Engineer: The target is a DUF600 family protein from Bifidobacterium: MNDIEMVQGIFPIIAQRLPKNWQRMVFRASYGEDAYSMEYYVRKSNGVFIQCFEMPGVKEDNLLSDFVTMDKMIEGYRRSLDKKDLWWRMTLAVNADGTFKVDYDYDQIEEADDTWEARYLK

The starting binder is a nanobody, numbered sequentially along its chain: QVQLQESGGGLVQAGGSLRLSCTTSGLIFILAVLSWFRQAPGEEREFVGAIVGFSDRGDYADSVKGRFTISRDNAKNTFYLQMNSLKTEDTAVYYCAATNILRPEGEEPRLYWGQGTQVTVSS

A model of the two together, with the target as the first chain:
């Protein structure tokens, strides 16, 4: 599995939850030794990002179930990597026109959420 | 190789209904934008409607809203245009089209077309 195939697997799961007029979605997955965390943010044309757990009409249990399914796909890609390529966090940004970018962070140094948000939630 | 093939066109009376089909191959169907266009004689090709292969949410031209519906059968890699309350103005060659929903930044979108099927609405 390559990272394009991983993105093609996880994006439909996220997209089913998105409001009709979404413009940009930013997904973050962080992997520790025994745990992961996942969240995404959605922006409409008004420029305001809403976190996935705060989206109207989206139930927390459904999001958590989505993340379990997505974890299997992301770990499928992540486990295929050589040790030097093993990242601890991925960021997937998708625009409504279908373009995407995926970035990886390799240093296990926690940064403040404000720094990550300033980089990605534009 | 991506291929799209329309079927189901024909002659129908105004007020009637017709269902078009588009069978696809060579693309990841659930990750495609699946769309219909039409072209009347002497006119430019115009957008009719679109859906995404994993979603039931459709987007439609104003001229067909409430009358036309796009649906899909993922197991058959086929999507449909249900046309109801047909008007003579709906007479056109109808084309199905598809493009990948996702691509890396910097890559050009690719739009794939069928060959078209004629719909004629008589008064």
């Amino acid at each position: 599995m390559n990272d394009i195939e991983m993105v093609q697997g996880i994006f439909p799961i996220i997209a089913q939850r998105l409001p009709k007029n979404w413009q940009r979605m930013v997904f973050r997955a962080s992997y520790g030794e025994d745990a992961y965390s996942m969240e995404y943010y959605v922006r409409k044309s008004n420029g305001v990002f809403i976190q996935c757990f705060e989206m109207p009409g989206v139930k927390e249990d459904n999001l958590l179930s989505d993340f379990v399914t997505m974890d299997k796909m992301i770990e499928g890609y992540r486990r295929s990597l050589d040790k030097k390529d093993l990242w601890w966090r991925m960021t997937l940004a998708v625009n409504a026109d279908g373009t995407f970018k995926v970035d990886y962070d390799y240093d296990q140094i926690e940064e403040a959420d404000d720094t990550w948000e300033a980089r990605y939630l534009k | 190789q991506v291929q799209l093939q329309e079927s189901g066109g024909g002659l129908v009376q105004a007020g009637g209904s017709l269902r078009l089909s588009c069978t696809t191959s060579g693309l990841i169907f659930i990750l495609a934008v699946l769309s219909w266009f039409r072209q009347a004689p002497g006119e430019e090709r115009e957008f009719v409607g679109a859906i995404v292969g994993f979603s039931d949410r459709g987007d439609y031209a104003d001229s067909v809203k409430g009358r036309f519906t796009i649906s899909r059968d993922n197991a058959k890699n086929t999507f449909y245009l249900q046309m109801n309350s047909l008007k003579t103005e709906d007479t056109a060659v109808y084309y199905c089209a598809a493009t990948n929903i996702l691509r890396p930044e910097g890559e050009e979108p690719r739009l794939y077309w069928g060959q078209g099927t004629q719909v004629t609405v008589s008064s």

Analyst: All structures and binding effects here are computed and would need experimental confirmation.

Engineer: For the first trial, how does predicted affinity change with F54D/P104I?

Analyst: It falls, so the starting design stays. Binder F54 in CDR2 rests against the target's helical P12 and A15, and P104 in CDR3 against target F100. The variant cannot be placed reliably. A charged aspartate plausibly suits that nonpolar helix patch poorly, but the mutations are not separated here.

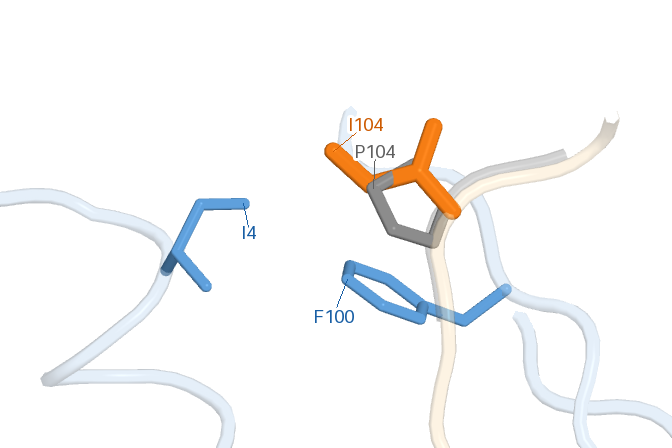
P104I near target I4 and F100, with the old side chain gray, the new one orange and target residues blue. Only one of the repeated predictions is pictured each time, with dashes for its possible hydrogen bonds; the text counts only contacts that most of the models share.

Engineer: Should L102N bind worse than the starting design?

Analyst: Yes, it is predicted to, and it is dropped. Binder L102 lies against target F11 and F100, whereas the asparagine variant has no dependable binding position. A polar amide is probably a poor substitute for leucine against two aromatic rings.

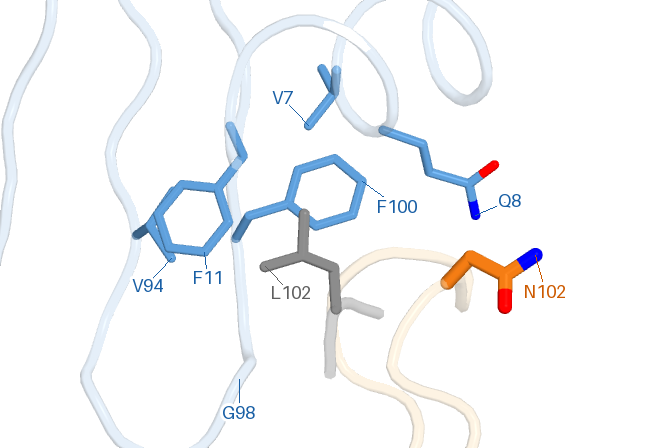
L102N, laid onto the earlier design's pose, with target V7, Q8, F11, V94, G98 and F100.

Engineer: Does L31N loosen the binder's hold?

Analyst: No, the predicted hold is firmer, and this becomes the current lead. In CDR1, L31 simply touches target Q8 and P12. Asparagine keeps the P12 contact and hydrogen-bonds to both the side chain and backbone of Q8, which likely explains the gain. Binder I101 also reaches target F11, and binder R103 gains a salt bridge with target D97.

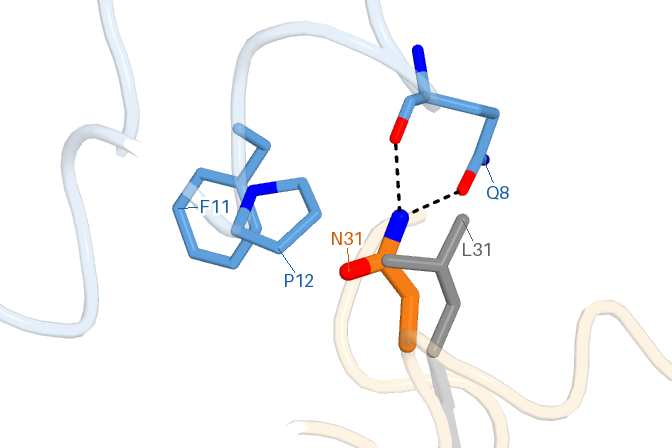
L31N with target Q8, F11 and P12.

Engineer: Does P104I alone push affinity up or down?

Analyst: Neither, in the prediction, so the current lead stays. Isoleucine keeps proline's contact with target F100 and adds target I4, while binder E105 loses contact with target K101. This tolerance points to F54D as the problem in the first trial, although the background now differs.

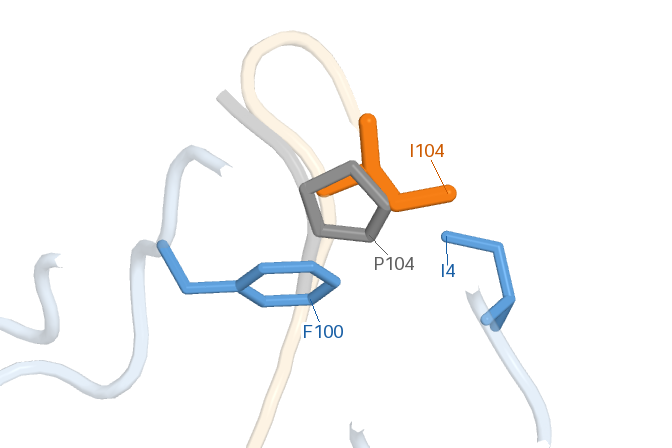
P104I with target I4 and F100.

Engineer: If I introduce I28V/I30F/I101L, does binding go down?

Analyst: Yes, predicted binding drops, and the set is discarded. The three positions still touch target Q8, P12 and F11 respectively. However, although binder L102 gains target G98, the binder loses N31's side-chain bond to Q8 and R103's salt bridge. Reshaping nonpolar residues may disturb nearby polar contacts, though no single mutation can be blamed.

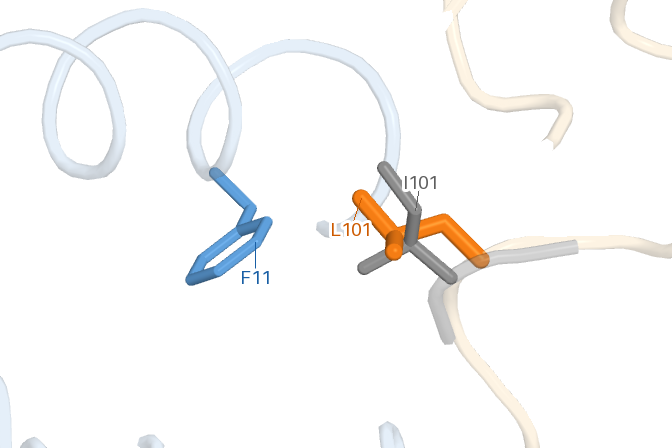
I101L with target F11.

Engineer: What happens to predicted affinity with N31L/V33T/E108P?

Analyst: It falls, and the current lead stands. Leucine at 31 gives up both hydrogen bonds to target Q8 and the P12 contact, touching F11 instead. Binder L102 gains target V7 and Q8, but F54 loses P12 and I101 loses F11. Positions 33 and 108 make no lasting target contact before or after, so undoing L31N is the likeliest cause.

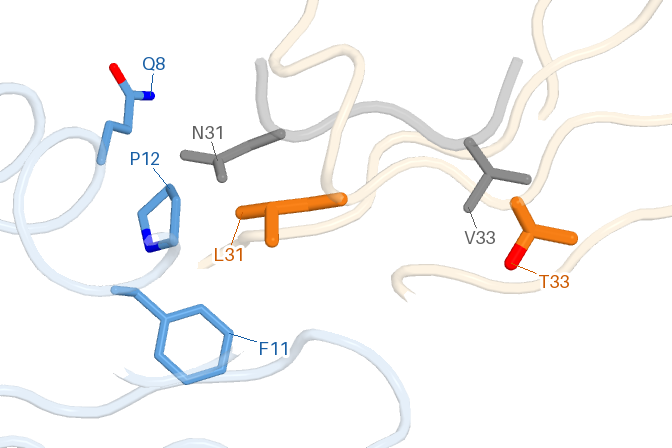
N31L and V33T with target Q8, F11 and P12.

Engineer: Should I28R/R103K bind worse than the current lead?

Analyst: Yes, far worse by prediction, so it is set aside. Binder I28 touches target Q8. R103 bonds to target D97, lies against T99 and pairs its backbone with G98 and F100, along a strand. No reliable pose remains. Lysine keeps the charge but lacks arginine's broad hydrogen-bonding group, which may matter, as may the new charge at 28.

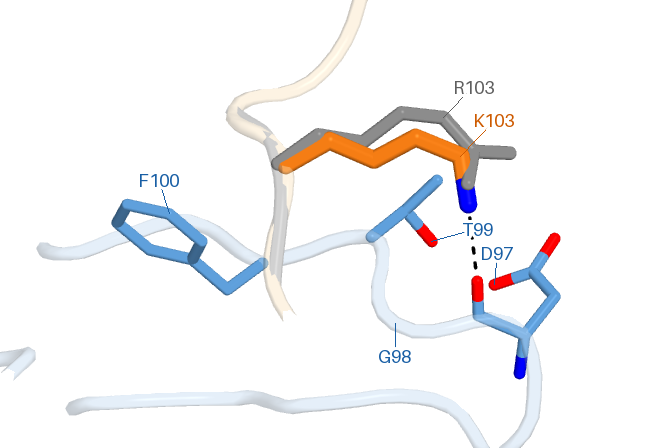
R103K with target D97, G98, T99 and F100.

Engineer: Does N31E weaken the hold?

Analyst: Yes, the predicted hold is greatly reduced, and N31 stays. Its bonds to target Q8 and contact with P12 give way to an uncertain binding position. Glutamate is longer, charged and unable to donate a side-chain hydrogen bond. Since even leucine allows a defined complex, the charge is probably a liability here.

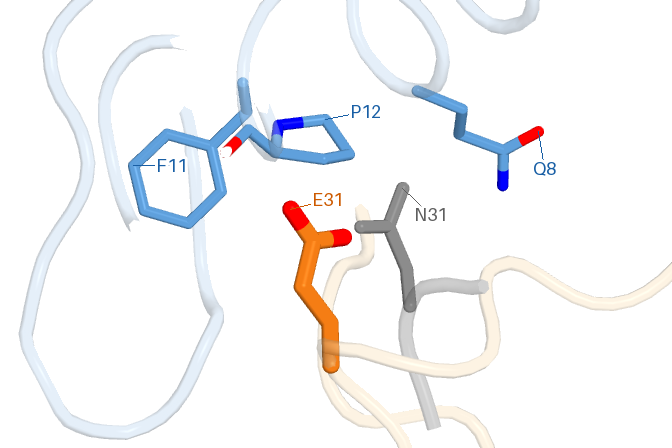
N31E with target Q8, F11 and P12.

Engineer: Which way does L102T/R103F move affinity?

Analyst: Sharply down in the prediction, so neither is kept. The complex is too uncertain to give new contacts. Threonine offers less nonpolar surface than leucine to target F11 and F100, and phenylalanine cannot form arginine's salt bridge with target D97. Either change could be responsible.

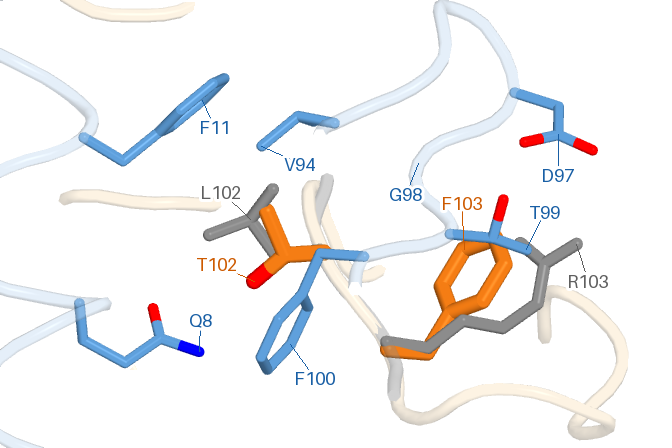
L102T and R103F, laid onto the earlier design's pose, with target Q8, F11, V94, D97, G98, T99 and F100.

Engineer: If I make F54I/L102V, does binding drop?

Analyst: Yes, it is expected to, leaving the current lead in place. Position 54 trades target A15 and Q16 for I13, keeping P12. V102 retains target F11 and F100, adds G98 and Q8, and hydrogen-bonds to Q8 through its backbone. Yet binder N31 loses both its bonds to Q8, and I30 loses P12. The smaller side chains seem to reseat the binder at CDR1's expense.

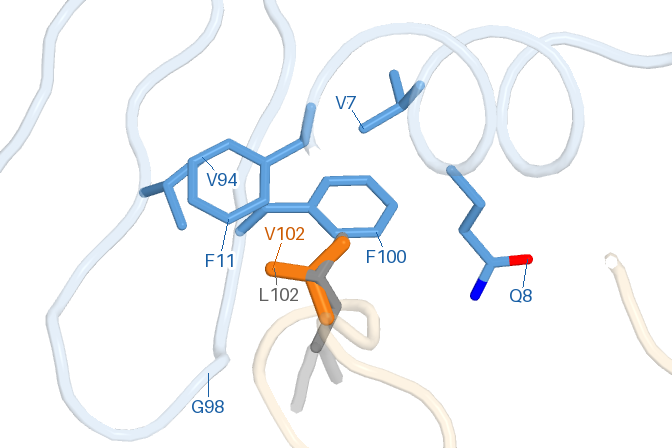
L102V with target V7, Q8, F11, V94, G98 and F100.

Engineer: How does predicted affinity respond to I28Y/F54Y/P104L?

Analyst: It rises, and all three enter the current lead. Y28 still touches target Q8, and Y54 keeps an aromatic ring on P12 and A15 while losing Q16. L104 adds target I4 to F100, and binder I101 slips from target F11. Isoleucine at 104 also reaches I4 without a predicted gain, so the contacts do not clearly explain the improvement.

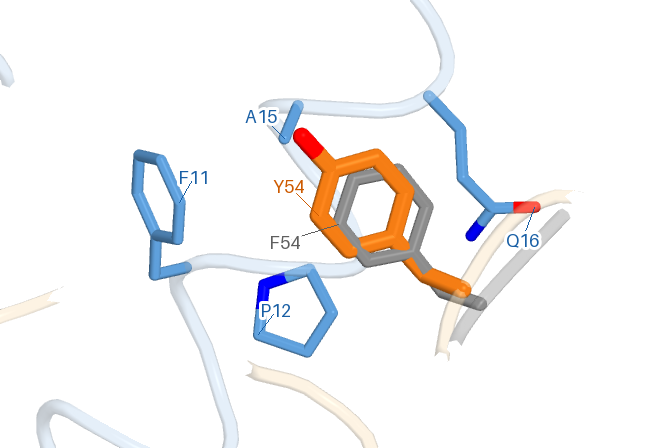
F54Y with target F11, P12, A15 and Q16.

Engineer: Should V33T/N100P bind worse than the current lead?

Analyst: No, the prediction is about the same, and the pair is not adopted. Neither binder position contacts the target consistently before or after, which probably explains the tolerance. Binder Y28 picks up target E5 without evident benefit.

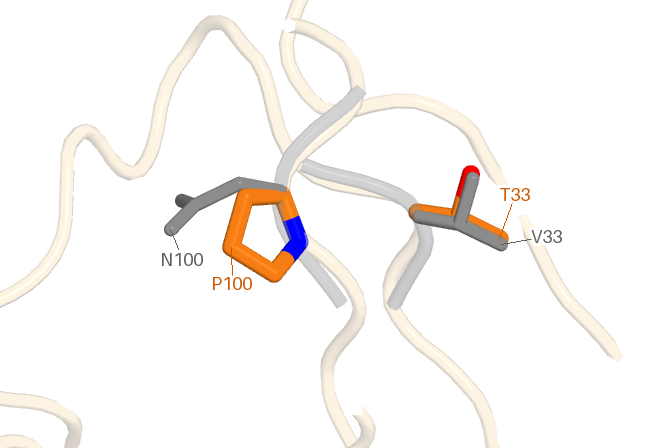
V33T and N100P, with no target residue close enough to be drawn.

Engineer: Does Y54R/I101V/R103G reduce the hold?

Analyst: Yes, the modelled hold is much weaker, and the current lead stays. The variant has no trustworthy placement. Binder I101 only grazes the target, so the other mutations are likelier causes. Arginine puts a charge against target P12 and A15, while glycine removes the side chain beside target D97 and T99 and may loosen the paired backbone.

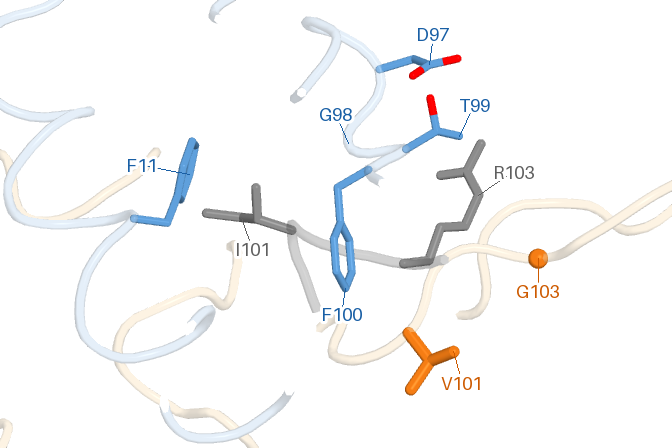
R103G and I101V, laid onto the earlier design's pose, with target F11, D97, G98, T99 and F100.

Engineer: Does S55K/I101L send affinity up or down?

Analyst: Neither direction, by prediction, so it is not carried forward. Binder position 55 has no stable target contact as serine or lysine. I101 brushes target F11, D97 and G98, and leucine brushes only the latter two. Binder L102 gains G98, apparently too little to matter.

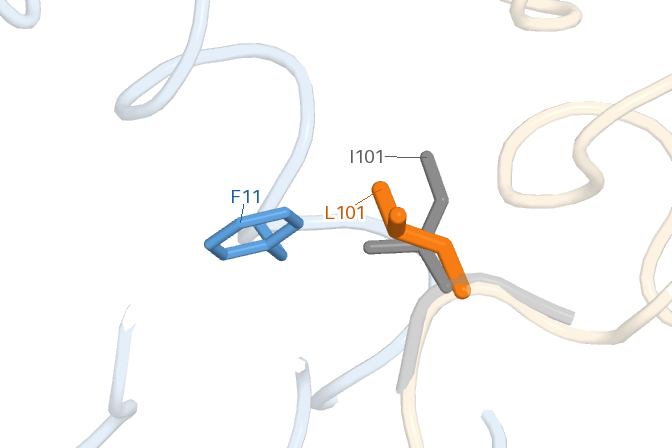
I101L with target F11.

Engineer: If I introduce I101L/L111T, does binding go down?

Analyst: No, predicted binding goes up greatly, making this the current lead. L101 now sits properly against target G98. Binder Y54 gains target F11, and L102 gains V7 and a backbone hydrogen bond to Q8. Position 111 has no steady target contact with either residue. Since I101L brings no gain alongside S55K, L111T may help indirectly by reshaping CDR3, but it is never tried alone.

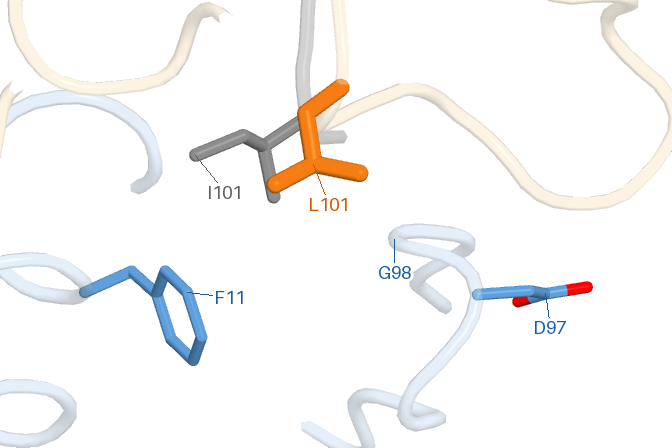
I101L with target F11, D97 and G98.

Engineer: Which design is best overall?

Analyst: That one, carrying I28Y/L31N/F54Y/I101L/P104L/L111T. It is predicted to bind far better than the start, with a confidently modelled interface: QVQLQESGGGLVQAGGSLRLSCTTSGLYFINAVLSWFRQAPGEEREFVGAIVGYSDRGDYADSVKGRFTISRDNAKNTFYLQMNSLKTEDTAVYYCAATNLLRLEGEEPRTYWGQGTQVTVSS

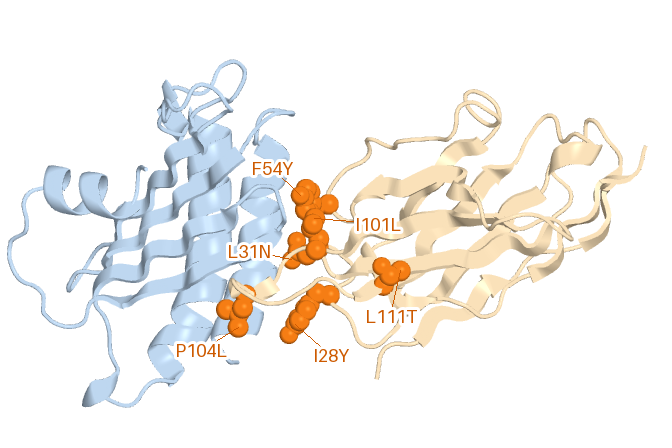
The whole final complex, with the target pale blue, the binder pale orange and side chains that differ from the start as orange spheres.

Engineer: What does this target want from a binder?

Analyst: The predictions favor gripping its helix and neighboring strand together. On the helix, they favor a small neutral amide at binder 31 to hydrogen-bond with target Q8, and an aromatic ring at 54 over F11, P12 and A15. Binder Y28 and I30 add contacts with Q8 and P12.

In CDR3, they favor leucine at 102 against target V7, F11 and F100, and a nonpolar residue at 104 facing I4 and F100. The backbone of binder 103 pairs with target G98 and F100, and that of 105 with F100. Arginine is favored at 103, though it is only ever replaced alongside other mutations and its salt bridge is absent from the final model. L101 and T111 are best kept together.

The predictions disfavor glutamate or leucine at 31, polar residues at 102, and combinations that put a charge at 54, replace R103 or break N31's bonds to target Q8.